# Editing a minibinder against a Bacteroidota acyltransferase

Target acyltransferase, possibly a single domain: MEPYCRLIGEPKIVIGNNFYANSGCHFLGEIKIGDDVMIGPKTIIWGRDHGMKKGIKMNLQDHTNLPVEIGDDVWIGAGVIILKGVNIGNGAVVGAGSLVSKSVPENAIVVGNPAKIVKYREAE

Starting binder: RLVLQEVKRDENGRVTSLFYKMKDGKAEMRIIRDGNKMIILLKNEDPSLESDPLAIGVRIVMALQQ

The two are predicted to dock like this:
Amino acid sequence: MEPYCRLIGEPKIVIGNNFYANSGCHFLGEIKIGDDVMIGPKTIIWGRDHGMKKGIKMNLQDHTNLPVEIGDDVWIGAGVIILKGVNIGNGAVVGAGSLVSKSVPENAIVVGNPAKIVKYREAE
Amino acid sequence: RLVLQEVKRDENGRVTSLFYKMKDGKAEMRIIRDGNKMIILLKNEDPSLESDPLAIGVRIVMALQQ
């Protein structure tokens, strides 16, 4: 990893095998994605934050990178928004149109804005 | 906008590294194969120049996974 940082800066996105993202997706900040991840169209993954402390204009505050981490065997629907610092566990499913502001446990199925767990994936 | 500058390959001809520059020189992107992972590195002078290169980088990664 250190040699890569010397070449052209810091890693922004790391992607495992068998990754697919549909059209219109946006990727910001630092994002780590495992194997066998599918992302529906127009989903936004936001691994960065902006300072909003009172007393300092927002455009003058430092950005903080809070990486989004997505595990293996994850399905993310269309039009999802994943906010900074969120970890999506292995096997999770994120329903279309969801706003994910909190980490999603392994094998959980979440939907909504804000996303809530509605069930867990079942064994065959 | 992104112009390919360099391609590196392994002994089997498989792409291991790609290097791109923005036409105006304000950003550089490198895509590197590290084992089973692909890594997108971005250096940009203007934060507003982040989203489009990253989206292009993700598309390139998907193409390289074939």

All structures were predicted, and each effect was judged by comparing computed interfaces rather than by measurement.

## N to Q at position 44, L to F at position 54

This variant was predicted to be deleterious relative to the starting design, the first incumbent. On the binder's helix, L54 had packed against target K12, I13 and F27; the larger F54 exchanged K12 for P11. Q44, on the binder's fourth strand, only grazed the target, and I40 on that strand lost its backbone hydrogen bond to target K12.

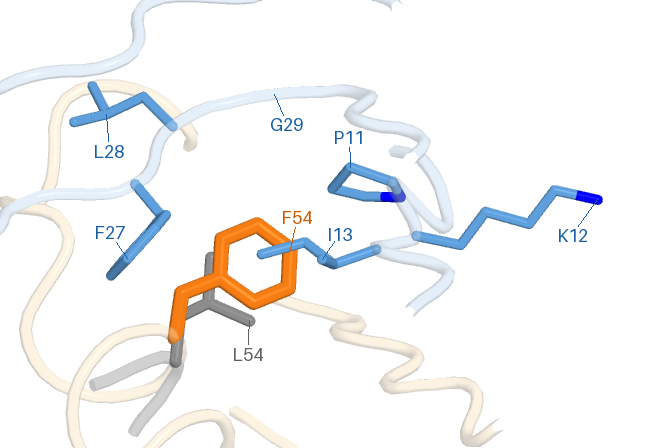
L to F at position 54, old side chain gray and new orange, with target residues including P11, I13 and F27 in blue. Only one of the repeated predictions is pictured each time, with dashes for its possible hydrogen bonds; only those that persist from model to model count as bonds in the text.

## N to Q at position 44, R to Q at position 59

The modelled interaction got much weaker. The binder's helical R59 had hydrogen-bonded to the backbone of target A21 and N22, while N44 had no stable contact. Glutamine may have been too short to replace arginine, but the variant could not be placed reliably.

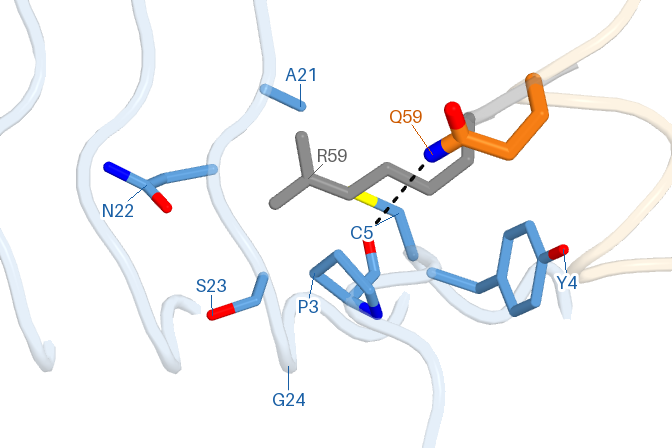
R to Q at position 59, near target A21 and N22.

## L to R at position 42, Q to N at position 65

These edits were predicted to be severely damaging, and left the binding geometry uncertain. Binder L42 had rested against target K12, where arginine might meet charge repulsion. Binder Q65 had hydrogen-bonded to the backbone of target G16 and F19, possibly beyond asparagine's reach.

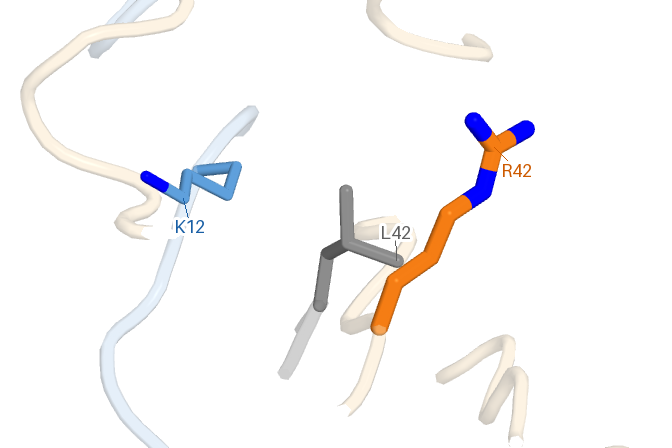
L to R at position 42, overlaid on the incumbent's pose beside target K12.

## D to N at position 34, K to L at position 43

The prediction was strongly deleterious, with no dependable placement. D34, on the binder's third strand, had hydrogen-bonded to target Y4, and binder K43 had lain against target I8. Each edit removed a charge, but their effects could not be separated.

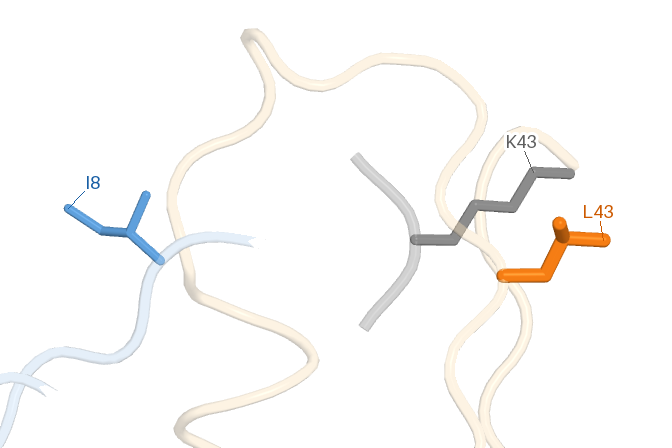
K to L at position 43, beside target I8.

## I to L at position 40, V to A at position 58

Modelled binding weakened sharply. Binder I40 had paired with the backbone of target K12 and I13, while binder V58 had covered target F19 and F27. No trustworthy arrangement emerged; plausibly, leucine favored the strand less and alanine left the aromatic patch underfilled.

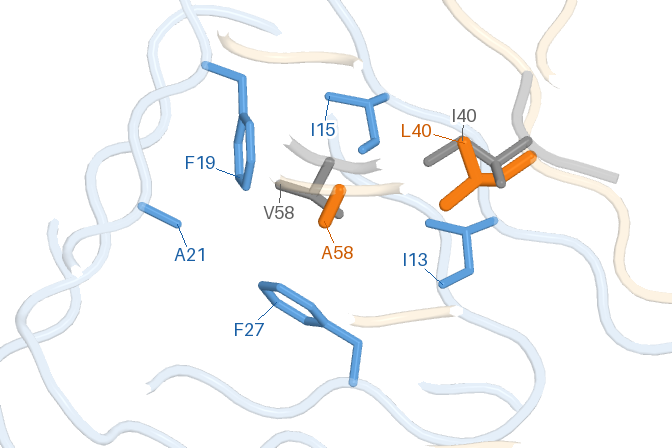
I to L at position 40 and V to A at position 58, near target I13, F19 and F27.

## M to F at position 29, L to I at position 41

The pair was predicted to be damaging. Binder M29 had brushed target I8, whereas F29 found no lasting partner. Binder position 41 switched from target Y4, I8 and P11 to L7, G9 and E10, suggesting that branching nearer the backbone altered the strand's fit.

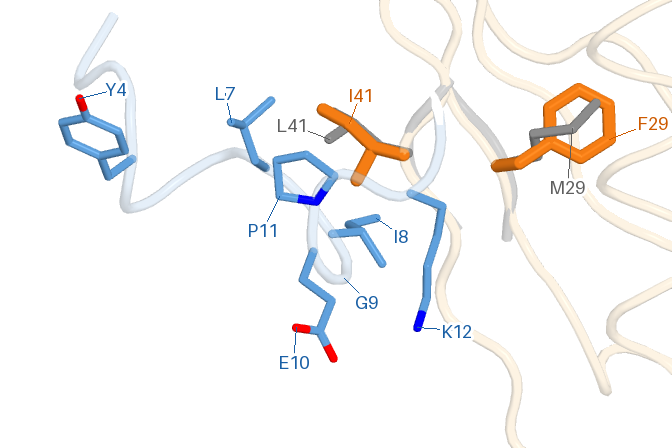
L to I at position 41 and M to F at position 29, near target Y4, I8 and P11.

## L to T at position 41, R to Q at position 59

This combination was predicted to be highly deleterious and could not be positioned with confidence. Threonine offered less nonpolar surface to target Y4, I8 and P11, and glutamine less reach toward target A21 and N22. The edit at position 59 had now accompanied two large setbacks, making it a suspect.

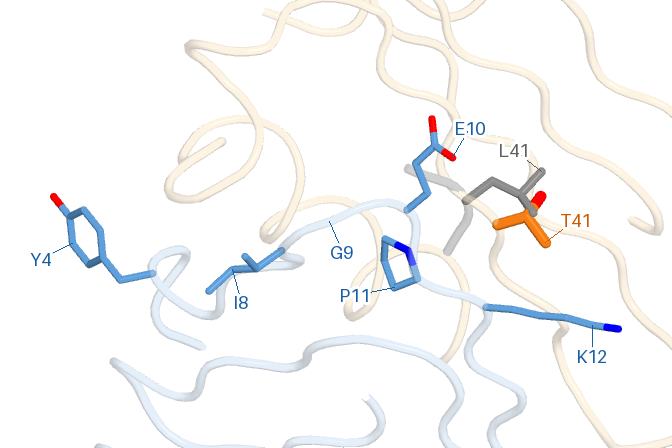
L to T at position 41, near target Y4, I8 and P11.

## L to A at position 54, Q to H at position 65

The modelled interaction got weaker. The binder's small A54 retained target F27 but no longer reached K12 or I13. Binder H65 kept the hydrogen bond to target G16 and lost that to F19. New contacts along the fourth strand apparently did not compensate for these helix losses.

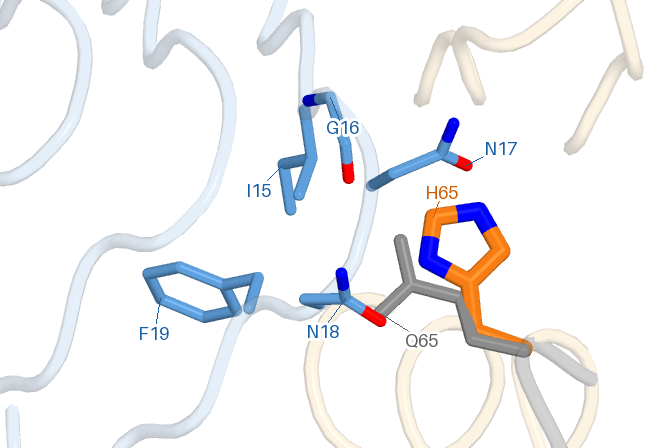
Q to H at position 65, near target G16 and F19.

## K to R at position 37, L to Q at position 41

This variant was predicted to be beneficial and became the incumbent. Binder R37 lay against target V14, as lysine had. The polar Q41 gave up leucine's packing with target Y4, I8 and P11, only skimming P11 and K12.

Nearby, binder L42 gained packing and a backbone hydrogen bond with target P11. Target K12 met binder I39, but lost its backbone bond to binder I40 and its salt bridge to binder E50. The strand may have settled into a better pairing, although neither edit could be credited alone.

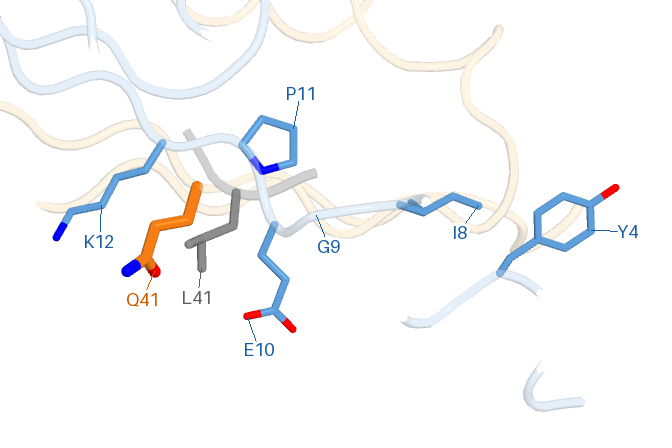
L to Q at position 41, near target I8, P11 and K12.

## R to Q at position 1, L to F at position 54

Against the new incumbent, the edits were predicted to be deleterious. Binder position 1, in a loop, had no persistent contact in either form. F54 added target K12 to leucine's partners P11, I13 and F27, but binder L42 and E50 lost their packing with P11, and binder P47 left target I8. The ring may have displaced its neighbors.

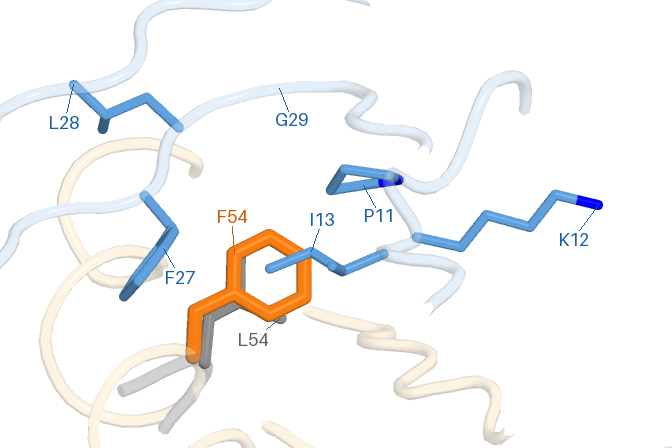
L to F at position 54, near target P11, K12 and F27.

## N to Q at position 44, L to F at position 54

In this background too, the modelled interaction weakened. Binder Q44 merely brushed target I8, where asparagine had also skimmed G9 and P11. Binder F54 again added target K12 while L42 and E50 lost their packing against target P11, a recurrence that implicated the ring.

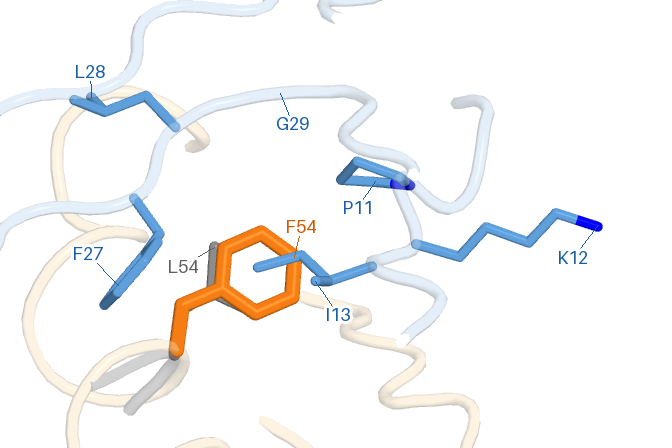
L to F at position 54, near target K12, I13 and F27.

## N to Q at position 44, R to Q at position 59

The pair was predicted to be very damaging, and the binder shifted on the target. Its Q59 lost arginine's hydrogen bond to the backbone of target A21, consistent with insufficient reach. Its Q44 kept none of asparagine's light contacts.

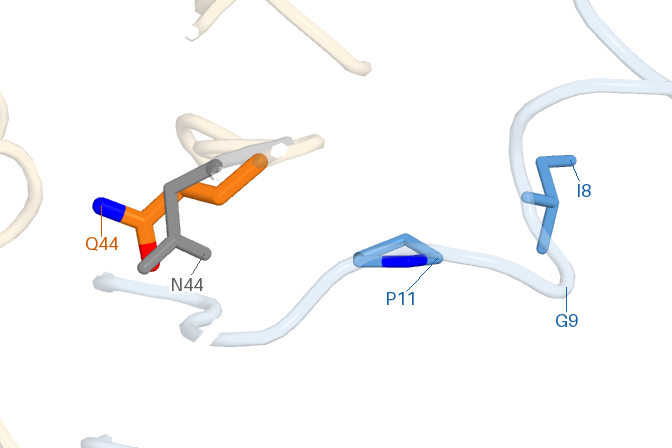
N to Q at position 44, near target I8, G9 and P11.

## V to E at position 7, N to Q at position 44

Computed binding got weaker. Position 7, on the binder's first strand, had no regular partner before or after. Binder Q44 grazed target L7 instead of I8, G9 and P11, and binder P47 left target I8. These small changes did not clearly explain the result.

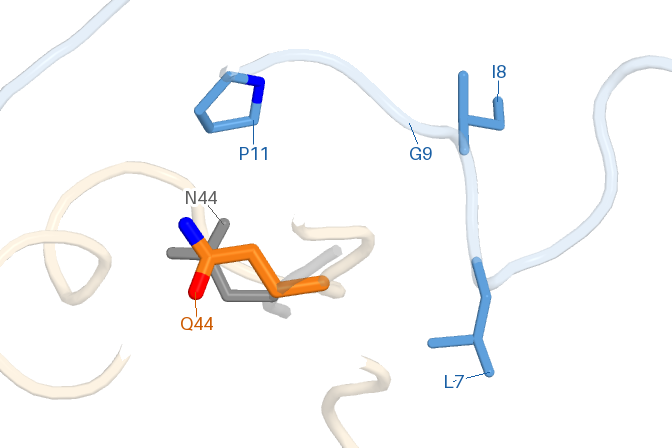
N to Q at position 44, near target L7, I8 and G9.

## L to E at position 42, E to P at position 50

A strongly deleterious effect was predicted, with no reliable complex. Binder E50 had formed a salt bridge with target R48, hydrogen-bonded to the G29 backbone and packed against P11 and L28. Proline could supply neither polar interaction, and E42 introduced charge where leucine had covered the target's nonpolar P11.

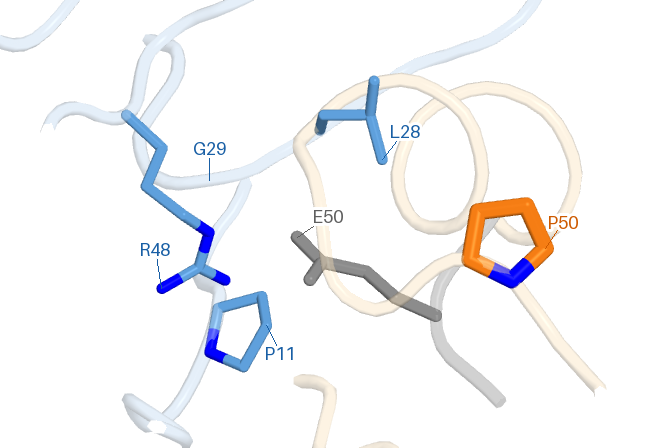
E to P at position 50, overlaid on the incumbent's pose near target G29 and R48.

## Q to E at position 41, L to P at position 54

The modelled interaction became far weaker and its geometry uncertain. Binder Q41 had only skimmed the target, but L54 had nestled against target P11, I13 and F27. Proline lacks a backbone amide hydrogen and may have distorted the helix; the added charge could also have contributed.

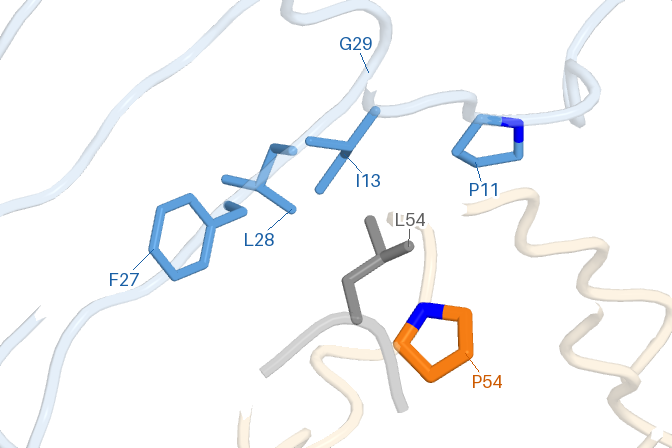
L to P at position 54, overlaid on the incumbent's pose near target I13 and F27.

## L to F at position 54, Q to E at position 65

These edits were predicted to be severely damaging, leaving no credible placement. Binder Q65 had bonded to the backbone of target G16 and F19, and charged glutamate cannot donate hydrogen bonds as an amide does. That loss may have compounded crowding by binder F54 near target P11.

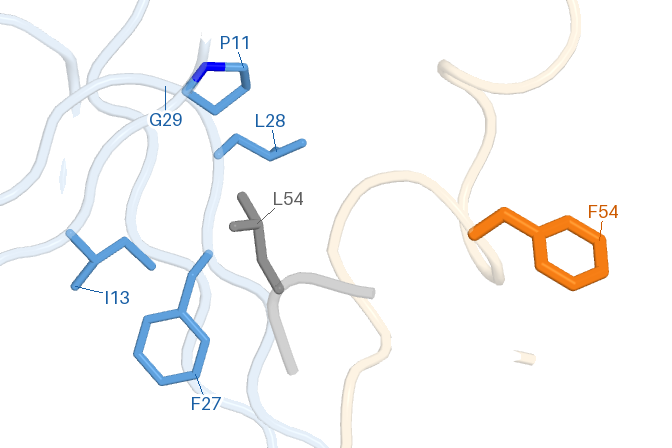
L to F at position 54, overlaid on the incumbent's pose near target P11 and F27.

## P to L at position 53, L to F at position 54

The variant was predicted to be advantageous, and both edits were carried forward. Binder F54 kept target P11, I13 and F27 and added K12 and L28, this time without costing binder L42 and E50 their packing. Binder Q41 also settled against target K12.

Neither residue at position 53 made steady contact with the target. Since F54 had fared poorly whenever proline preceded it, replacing that proline plausibly let the helix accommodate the ring.

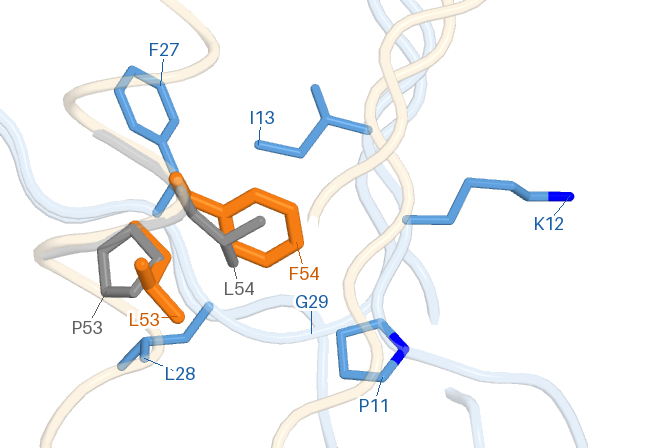
P to L at position 53 and L to F at position 54, near target P11, F27 and L28.

## I to V at position 40, N to Q at position 44

The modelled interaction got stronger, and this variant replaced the incumbent. The binder's smaller V40 kept its backbone hydrogen bond with target I13 but lost the packing. Where N44 had lacked a stable partner, Q44 lay against target G9 and paired with its backbone. Binder Q41 gained hydrogen bonds to the backbone of target E10 and P11, although binder F54 lost target L28 and binder R37 approached the like-charged target K32.

Longer strand pairing probably outweighed those costs. Q44 had previously appeared only in setbacks, so any benefit likely depended on V40, the edited helix or both.

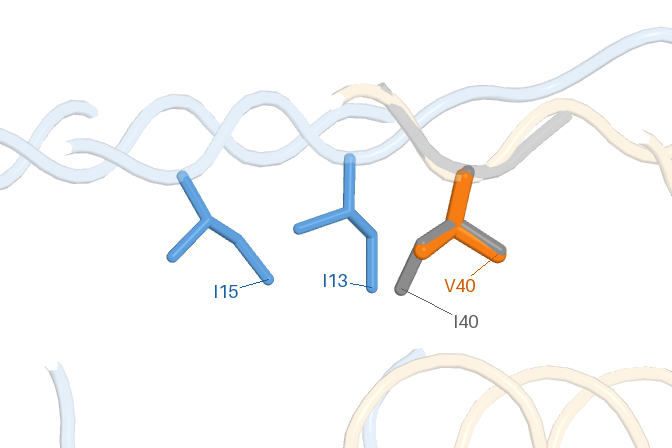
I to V at position 40, near target I13 and I15.

## The final design and what the target favors

This last variant was the best overall, with a confidently modelled interface and a predicted interaction far stronger than the starting design's. It carried R37, V40, Q41, Q44, L53 and F54.

Final binder: RLVLQEVKRDENGRVTSLFYKMKDGKAEMRIIRDGNRMIVQLKQEDPSLESDLFAIGVRIVMALQQ

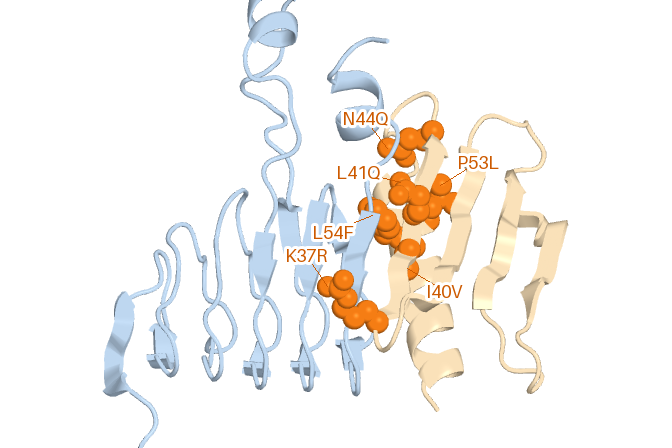
The final complex, with the target pale blue, the binder pale orange and edited side chains as orange spheres.

The predictions favored a binder strand whose positions 38, 40, 42 and 44 paired with the backbone of target I15, I13, P11 and G9, respectively. The preferred combination had a compact branched residue at 40, glutamines at 41 and 44, and nonpolar side chains at 39 and 42 against target V14 and P11.

On the binder's helix, they favored hydrophobic residues at 54, 58, 61 and 62 over target I13, I15, F19 and F27. Polar anchors flanked this patch: an acid at 50 for target R48, a hydroxyl at 51 for target H26, and a long amide at 65 for the backbone of target G16 and F19.

Because edits came in pairs, the warnings remained inferences. The predictions disfavored charge at binder position 42, proline at 50 or 54, alanine at 54 or 58, and F54 beside P53. They also went against every replacement tried for Q65, and against glutamine at 59, even though R59 was not among the final contacts.